The target is a bacterial integrase: MPKKAFTTEQIKTLREHYAKRELDTLLLHIGPDTLLRAGDLLQLNVGDVIRNGKALETVRVTQKKTGKKTLPMPLSELTRMKMEYWLWNVPPERPLLLSQRRTISRISDRGLRKTIDKWCQVLGVRLDDYGVHSLRKALPTMIYQETRDIESVRRLLGHQNVTATSAYLGIDDTMALDLAREYQIV

The starting design is a 66-residue minibinder: MSKEEKLKQIKEYLDDIKYIRDTVEFMVDLLKDRSKEEFETLRKRFEKEGQKDIRKYERRIEKILQ

Structure prediction before any mutation:
């Protein structure tokens, strides 16, 4: 069973809960906006999202896994406000997402996992149902549910074909059967 | 779109506008312990950025009312 996507309402709840915590706020805004895989997300530096105290309008990276550049993913105005609040006068070479431990260092894969687990506890959901991809899945899942436009979602995720996108979103036959029932010829 | 569907959608957009205004107010309140220079610079940016988002939803409402 693939891991669940965080819903828009769950993300809003977490953003409110962690409104005064830098790491969680940056993850909960930049993650959904950029759709970066964890390996690329965790490698961002402050200068990749904000320069001279002004948040950039887009984020584009060369993906570690494929070597291919992402789309220039737009940052929402809300995300840009949060980055300007938290990262005003922060040196551009600083890692964007810091470990919550003793020194200024980049958060690890394990640190991200612990953060996700902490979010699940706040939401009152099962830890086993969520993982590092649950944040990345949020926007594409919502877009698919609202529009049924899997080709646009494929492009946003950088997938070669819709089969990969369908598997990523956990799409099953139930939606197709519901459509057949709705549009039966009478 | 039915009259009921249009009204529901407009209400959702108005709720989004309210959320944006509340968020800007909250973010500006967080700045009150910052230096005067930082406060003035960021307050103006947050208000401008918030207005850009609000304008997006206002245009969506205008389109429904068209």

Every structure and effect described here comes from a computed prediction of the complex, not from measurement.

The first mutant, Leu42→Phe in the binder's second helix, ranks worse than the starting design. Neither can be placed reliably on the target, so no contact explains the difference. The starting design remains the incumbent, the best so far and the parent of the next mutant.

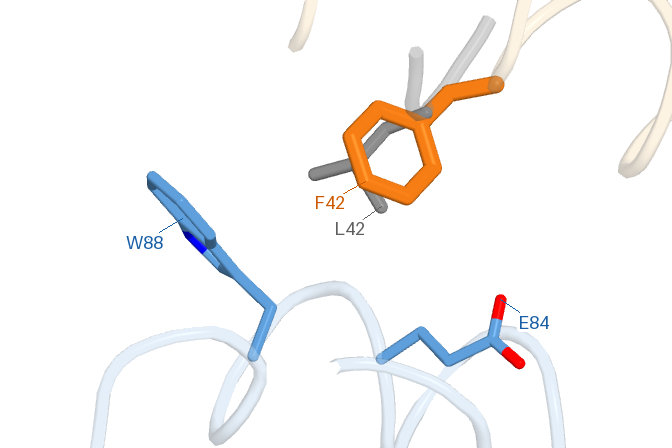
Leu42→Phe with target Glu84 and Trp88, showing the old side chain in gray, the new one in orange and target residues in blue. Only one of the repeated predictions is pictured each time, with dashes for its possible hydrogen bonds; only those that persist from model to model count as bonds in the text.

Leu30→Phe, in the first helix, is predicted to impair binding and is discarded. The binder's placement is again too uncertain to suggest a cause.

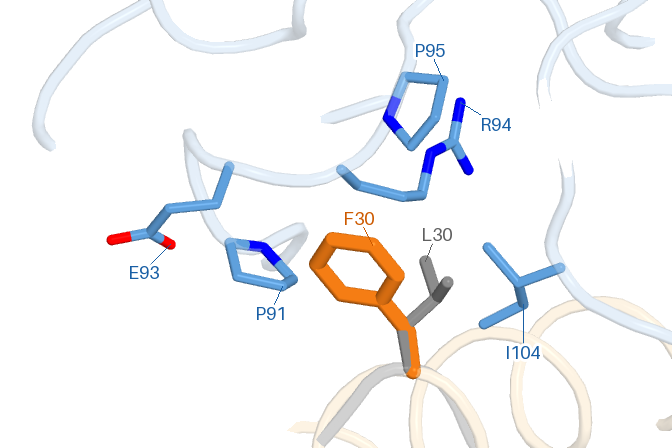
Leu30→Phe, with the old binder laid onto the new pose beside target Pro91, Glu93, Arg94, Pro95 and Ile104.

The second-helix mutant Asp53→Glu is predicted to bind far more tightly and becomes the incumbent. The binder now takes a well-defined position, with its Glu53 lying against target Glu77 and hydrogen-bonding to that residue's backbone. Glutamate has the same charge as aspartate but one more methylene group, so the gain probably comes from reach.

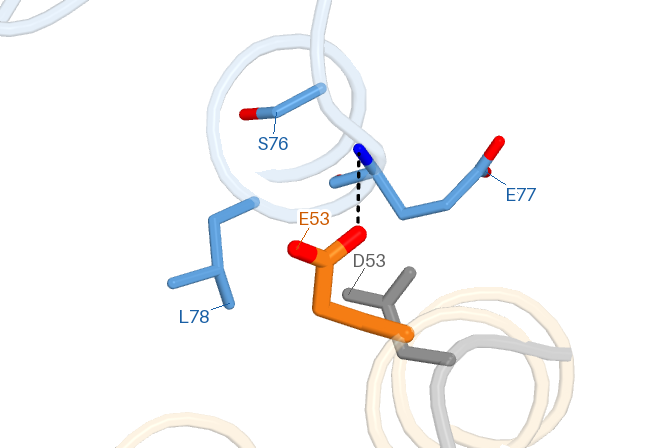
Asp53→Glu with target Ser76, Glu77 and Leu78.

Phe26→Leu/Leu31→Asn, both in the first helix, is predicted to be severely damaging and is rejected. In the incumbent, Phe26 rests on target Ala19 and Lys20, and Leu31 on target Tyr85; the mutant has no dependable placement at all. Shrinking one hydrophobic side chain and making another polar plausibly buries less nonpolar surface, although the two effects cannot be separated.

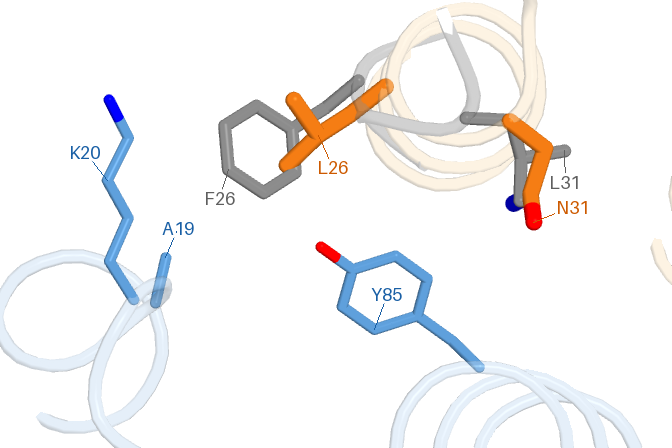
Phe26→Leu/Leu31→Asn with target Ala19, Lys20 and Tyr85.

Val24→Thr/Leu30→Met, in the same helix, is predicted to improve binding, and both substitutions are carried forward. Before and after, binder residue 24 touches target Met81 and binder residue 30 touches target Tyr85. Flexible methionine may fit the aromatic ring better, while threonine keeps roughly the shape of valine, but the unchanged partners do not reveal which substitution helps.

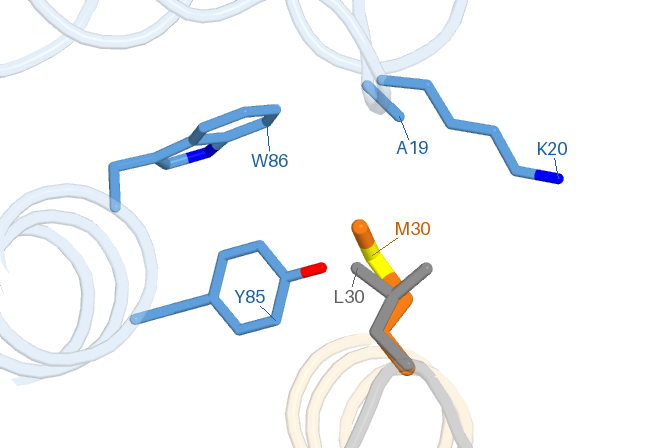
Leu30→Met with target Ala19, Lys20, Tyr85 and Trp86.

Glu49→Leu, in the second helix, is predicted to be beneficial and joins the incumbent. The glutamate forms a salt bridge with target Arg80 and touches target Met81, but it also lies near the target's acidic Glu77 and Glu84. Leucine instead nestles against target Glu77, Arg80 and Met81. Nonpolar packing and relief from repulsion apparently outweigh the lost salt bridge, even though binder Arg45 and Lys52 now sit near positive target residues and Arg45 loses a hydrogen bond to the backbone of target Gly53.

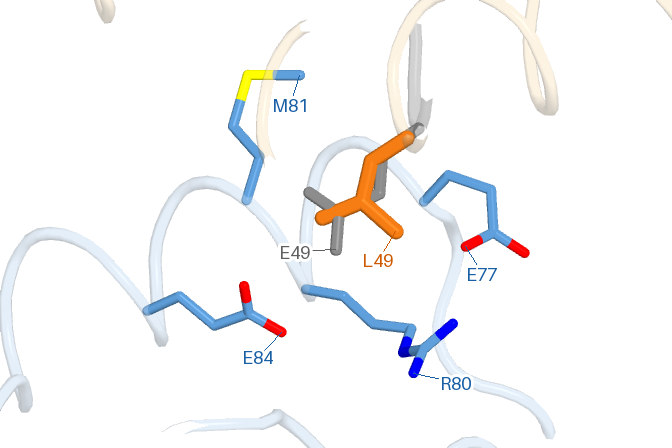
Glu49→Leu with target Glu77, Arg80, Met81 and Glu84.

At the neighboring position, Gly50→Glu is predicted to be neutral and is not kept. Either residue only grazes target Met81, which suggests that this position is too peripheral for the added charge to matter.

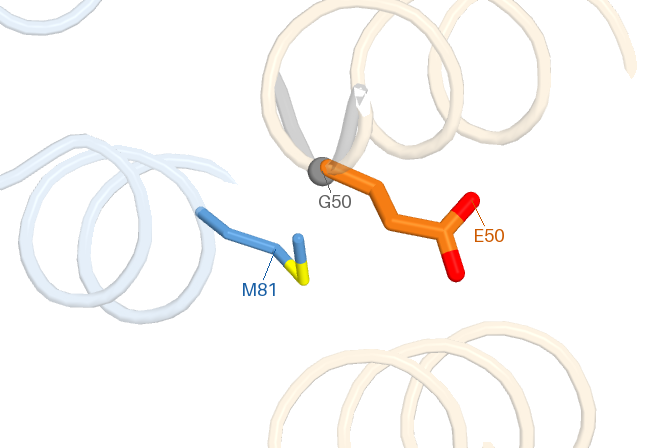
Gly50→Glu with target Met81.

Leu49→Glu/Glu53→Asp restores two starting residues and ranks far worse, so the incumbent stands. Binder Glu49 regains its salt bridge with target Arg80 but brings negative charge back toward target Glu77. Binder Asp53 still touches that glutamate and, like Glu53, faces its charge, yet lacks the backbone hydrogen bond. Binder Thr24 and Leu42 also lose contact with target Met81 and Glu84, respectively. The result agrees with the earlier single substitutions at both positions.

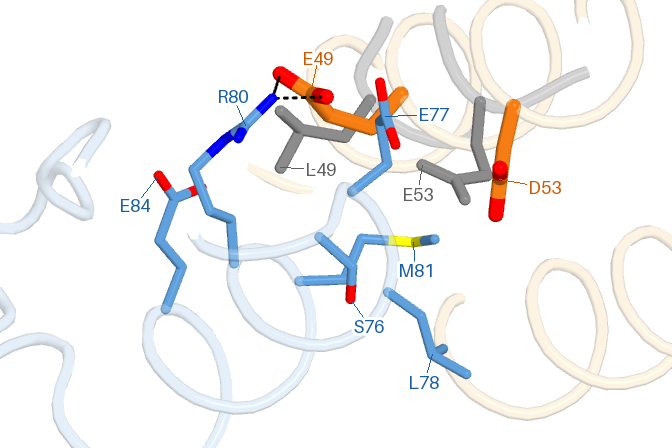
Leu49→Glu/Glu53→Asp with target Ser76, Glu77, Leu78, Arg80, Met81 and Glu84.

Glu38→Met/Lys52→Gln, in the second helix, ranks about level with the incumbent and is not adopted. Binder residue 38 gives up its hydrogen bond to target Trp88, but as methionine it lies against both that ring and target Tyr85. Binder residue 52 still touches target Glu77 without the salt bridge. New packing, here and nearby, may offset the lost polar interactions.

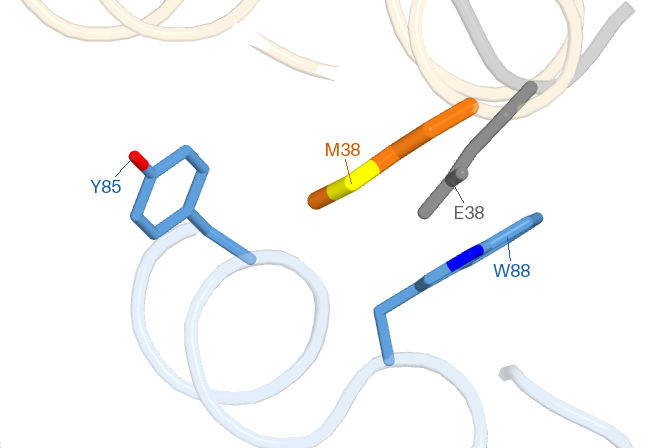
Glu38→Met with target Tyr85 and Trp88.

With Phe46→Tyr, also in the second helix, the design is predicted to bind more weakly, so phenylalanine stays. Both rings contact target Met81 and Tyr85, but the surroundings shift: among other changes, binder Thr41 leaves target Trp88 and binder Leu42 leaves target Glu84. The added hydroxyl may be hard to accommodate in this largely nonpolar spot.

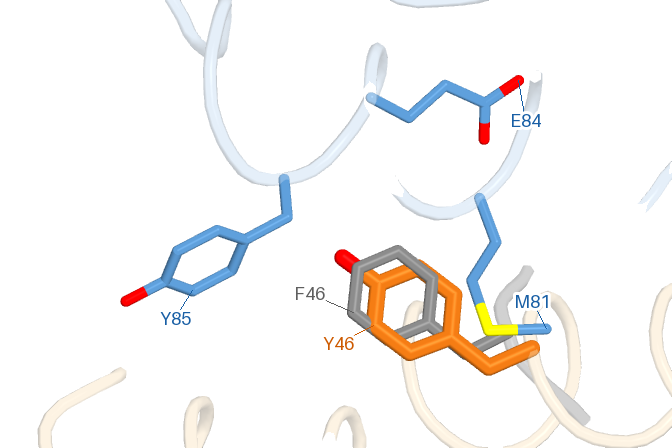
Phe46→Tyr with target Met81, Glu84 and Tyr85.

Glu38→Arg is predicted to be strongly deleterious and is dropped. Arginine still touches target Trp88 but loses glutamate's hydrogen bond to it, and binder Phe26, Thr41 and Leu42 lose packing against target Lys20, Trp88 and Glu84, respectively. The Met38 double mutant also lacks that bond without a penalty, so arginine's bulk or positive charge is a likelier cause than the missing bond alone.

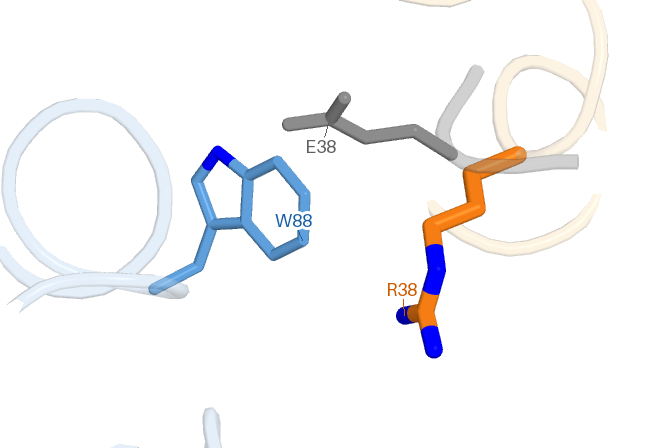
Glu38→Arg with target Trp88.

Asp16→Lys/Gly50→Ala, one substitution in each helix, leaves predicted binding essentially unchanged, and the incumbent is retained. Binder Asp16 forms a salt bridge with target Lys12, whereas the lysine replacing it finds no lasting partner. Binder Ala50, like glycine, only brushes target Met81. The salt bridge seems dispensable, although a new one between binder Lys52 and target Glu57 could mask its loss.

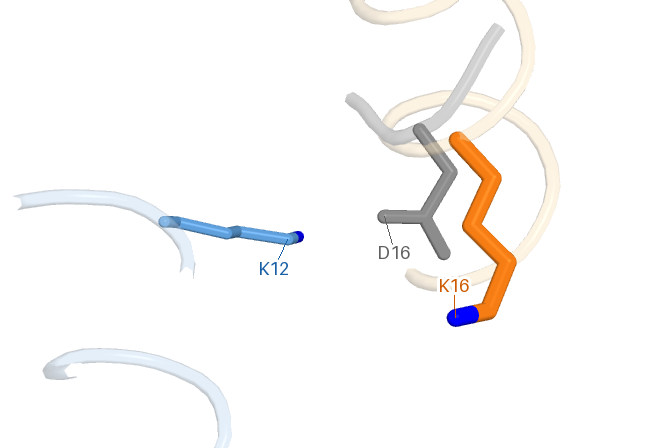
Asp16→Lys with target Lys12.

Phe26→Met/Arg45→Met again alters both helices; it is predicted to impair binding and is set aside. Binder Met26 keeps phenylalanine's contact with target Ala19 but not with target Lys20. Binder Met45 escapes arginine's unfavorable proximity to target Lys54 and Arg80, but trades a salt bridge with target Glu84 for packing against that residue and target Trp88. Either substitution could be responsible.

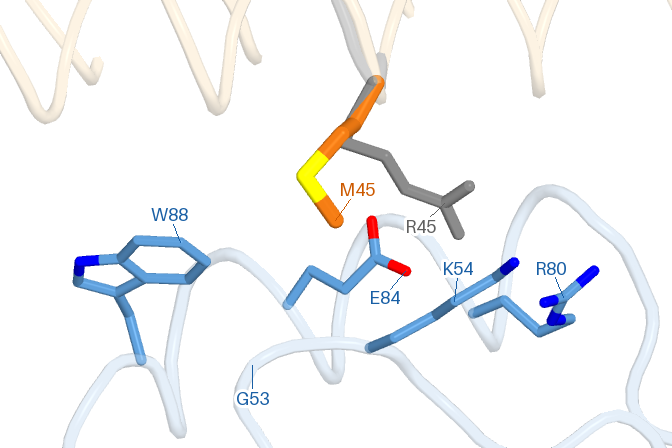
Arg45→Met with target Gly53, Lys54, Arg80, Glu84 and Trp88.

Arg34→Trp/Phe46→Tyr ranks far worse and is not carried forward. In the incumbent, Arg34, in the loop between the helices, lies against target Tyr85 and hydrogen-bonds to its backbone, while binder Phe46 meets target Met81 and Tyr85. The mutant cannot be positioned with confidence. Since Phe46→Tyr alone is less damaging, replacing the arginine probably adds to the harm.

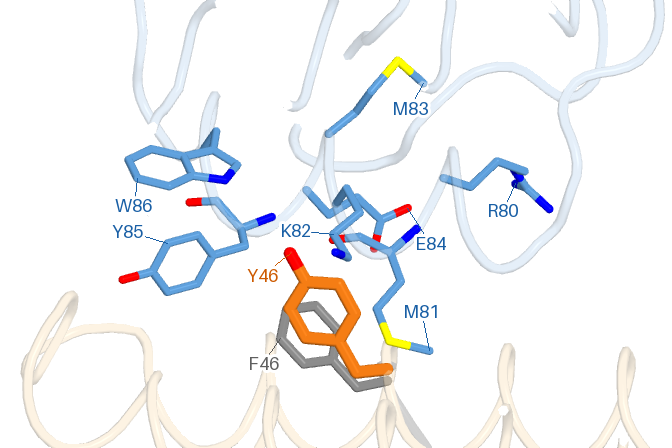
Phe46→Tyr, with the mutant laid onto the earlier design's pose beside target residues Arg80 through Trp86.

Thr23→Glu, in the first helix, is predicted to be tolerated without gain, leaving the incumbent in place. Both side chains touch target Leu78, and glutamate adds a salt bridge with target Lys82. The cost of drawing charged groups out of water may cancel their attraction.

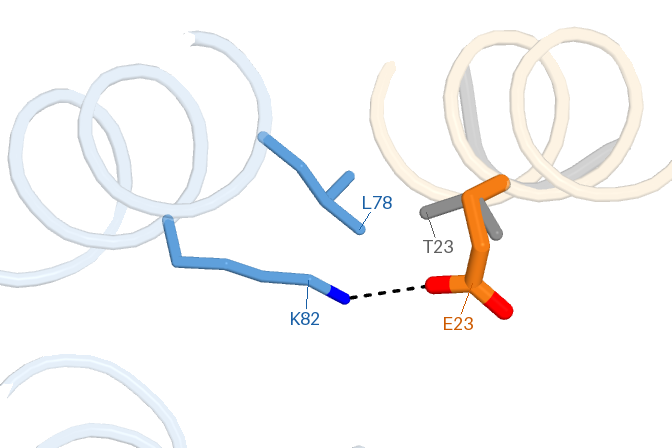
Thr23→Glu with target Leu78 and Lys82.

The best design overall carries Val24→Thr/Leu30→Met/Glu49→Leu/Asp53→Glu. It has a confidently modelled interface and is predicted to bind far more tightly than the starting design.

Its sequence is: MSKEEKLKQIKEYLDDIKYIRDTTEFMVDMLKDRSKEEFETLRKRFEKLGQKEIRKYERRIEKILQ

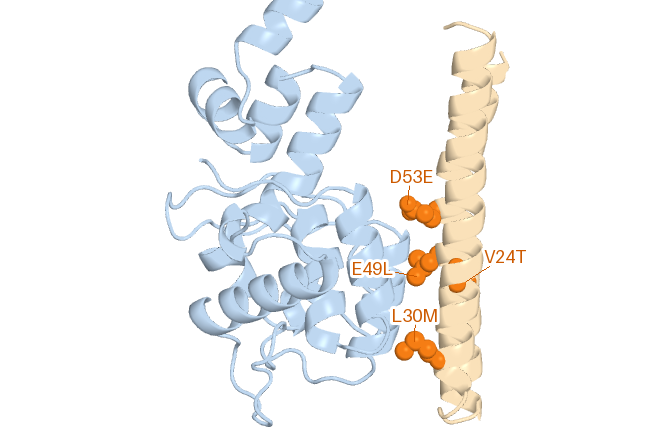
The final complex, with the target in pale blue, the binder in pale orange and side chains that differ from the start as orange spheres.

Against this target, the predictions favor a binder whose two helices cover the stretch from target Glu77 to Trp88. The clearest preferences are for glutamate at binder position 53, apparently long enough to reach the backbone of target Glu77, and leucine at binder position 49, where an acidic side chain meets like charges. Around target Met81 and Tyr85, the favored design presents a mostly nonpolar surface of Met27, Leu31, Phe46 and the jointly introduced Thr24 and Met30. Binder Phe26 covers target Ala19 and Lys20, while binder Arg34 and Glu38 hydrogen-bond to the backbone of target Tyr85 and to target Trp88, respectively.

The predictions disfavor Asp53, Glu49, Tyr46 and Arg38 in the binder, as well as the paired substitutions that remove Phe26 with either Leu31 or Arg45, and probably Trp34. Phenylalanine at binder position 30 or 42 also ranks worse, though it is tested only in the poorly placed starting design. Binder positions 16, 23, 50 and 52 accept the substitutions tried, some only in pairs, which suggests that close nonpolar packing and hydrogen bonds to the target's backbone deserve priority over added salt bridges.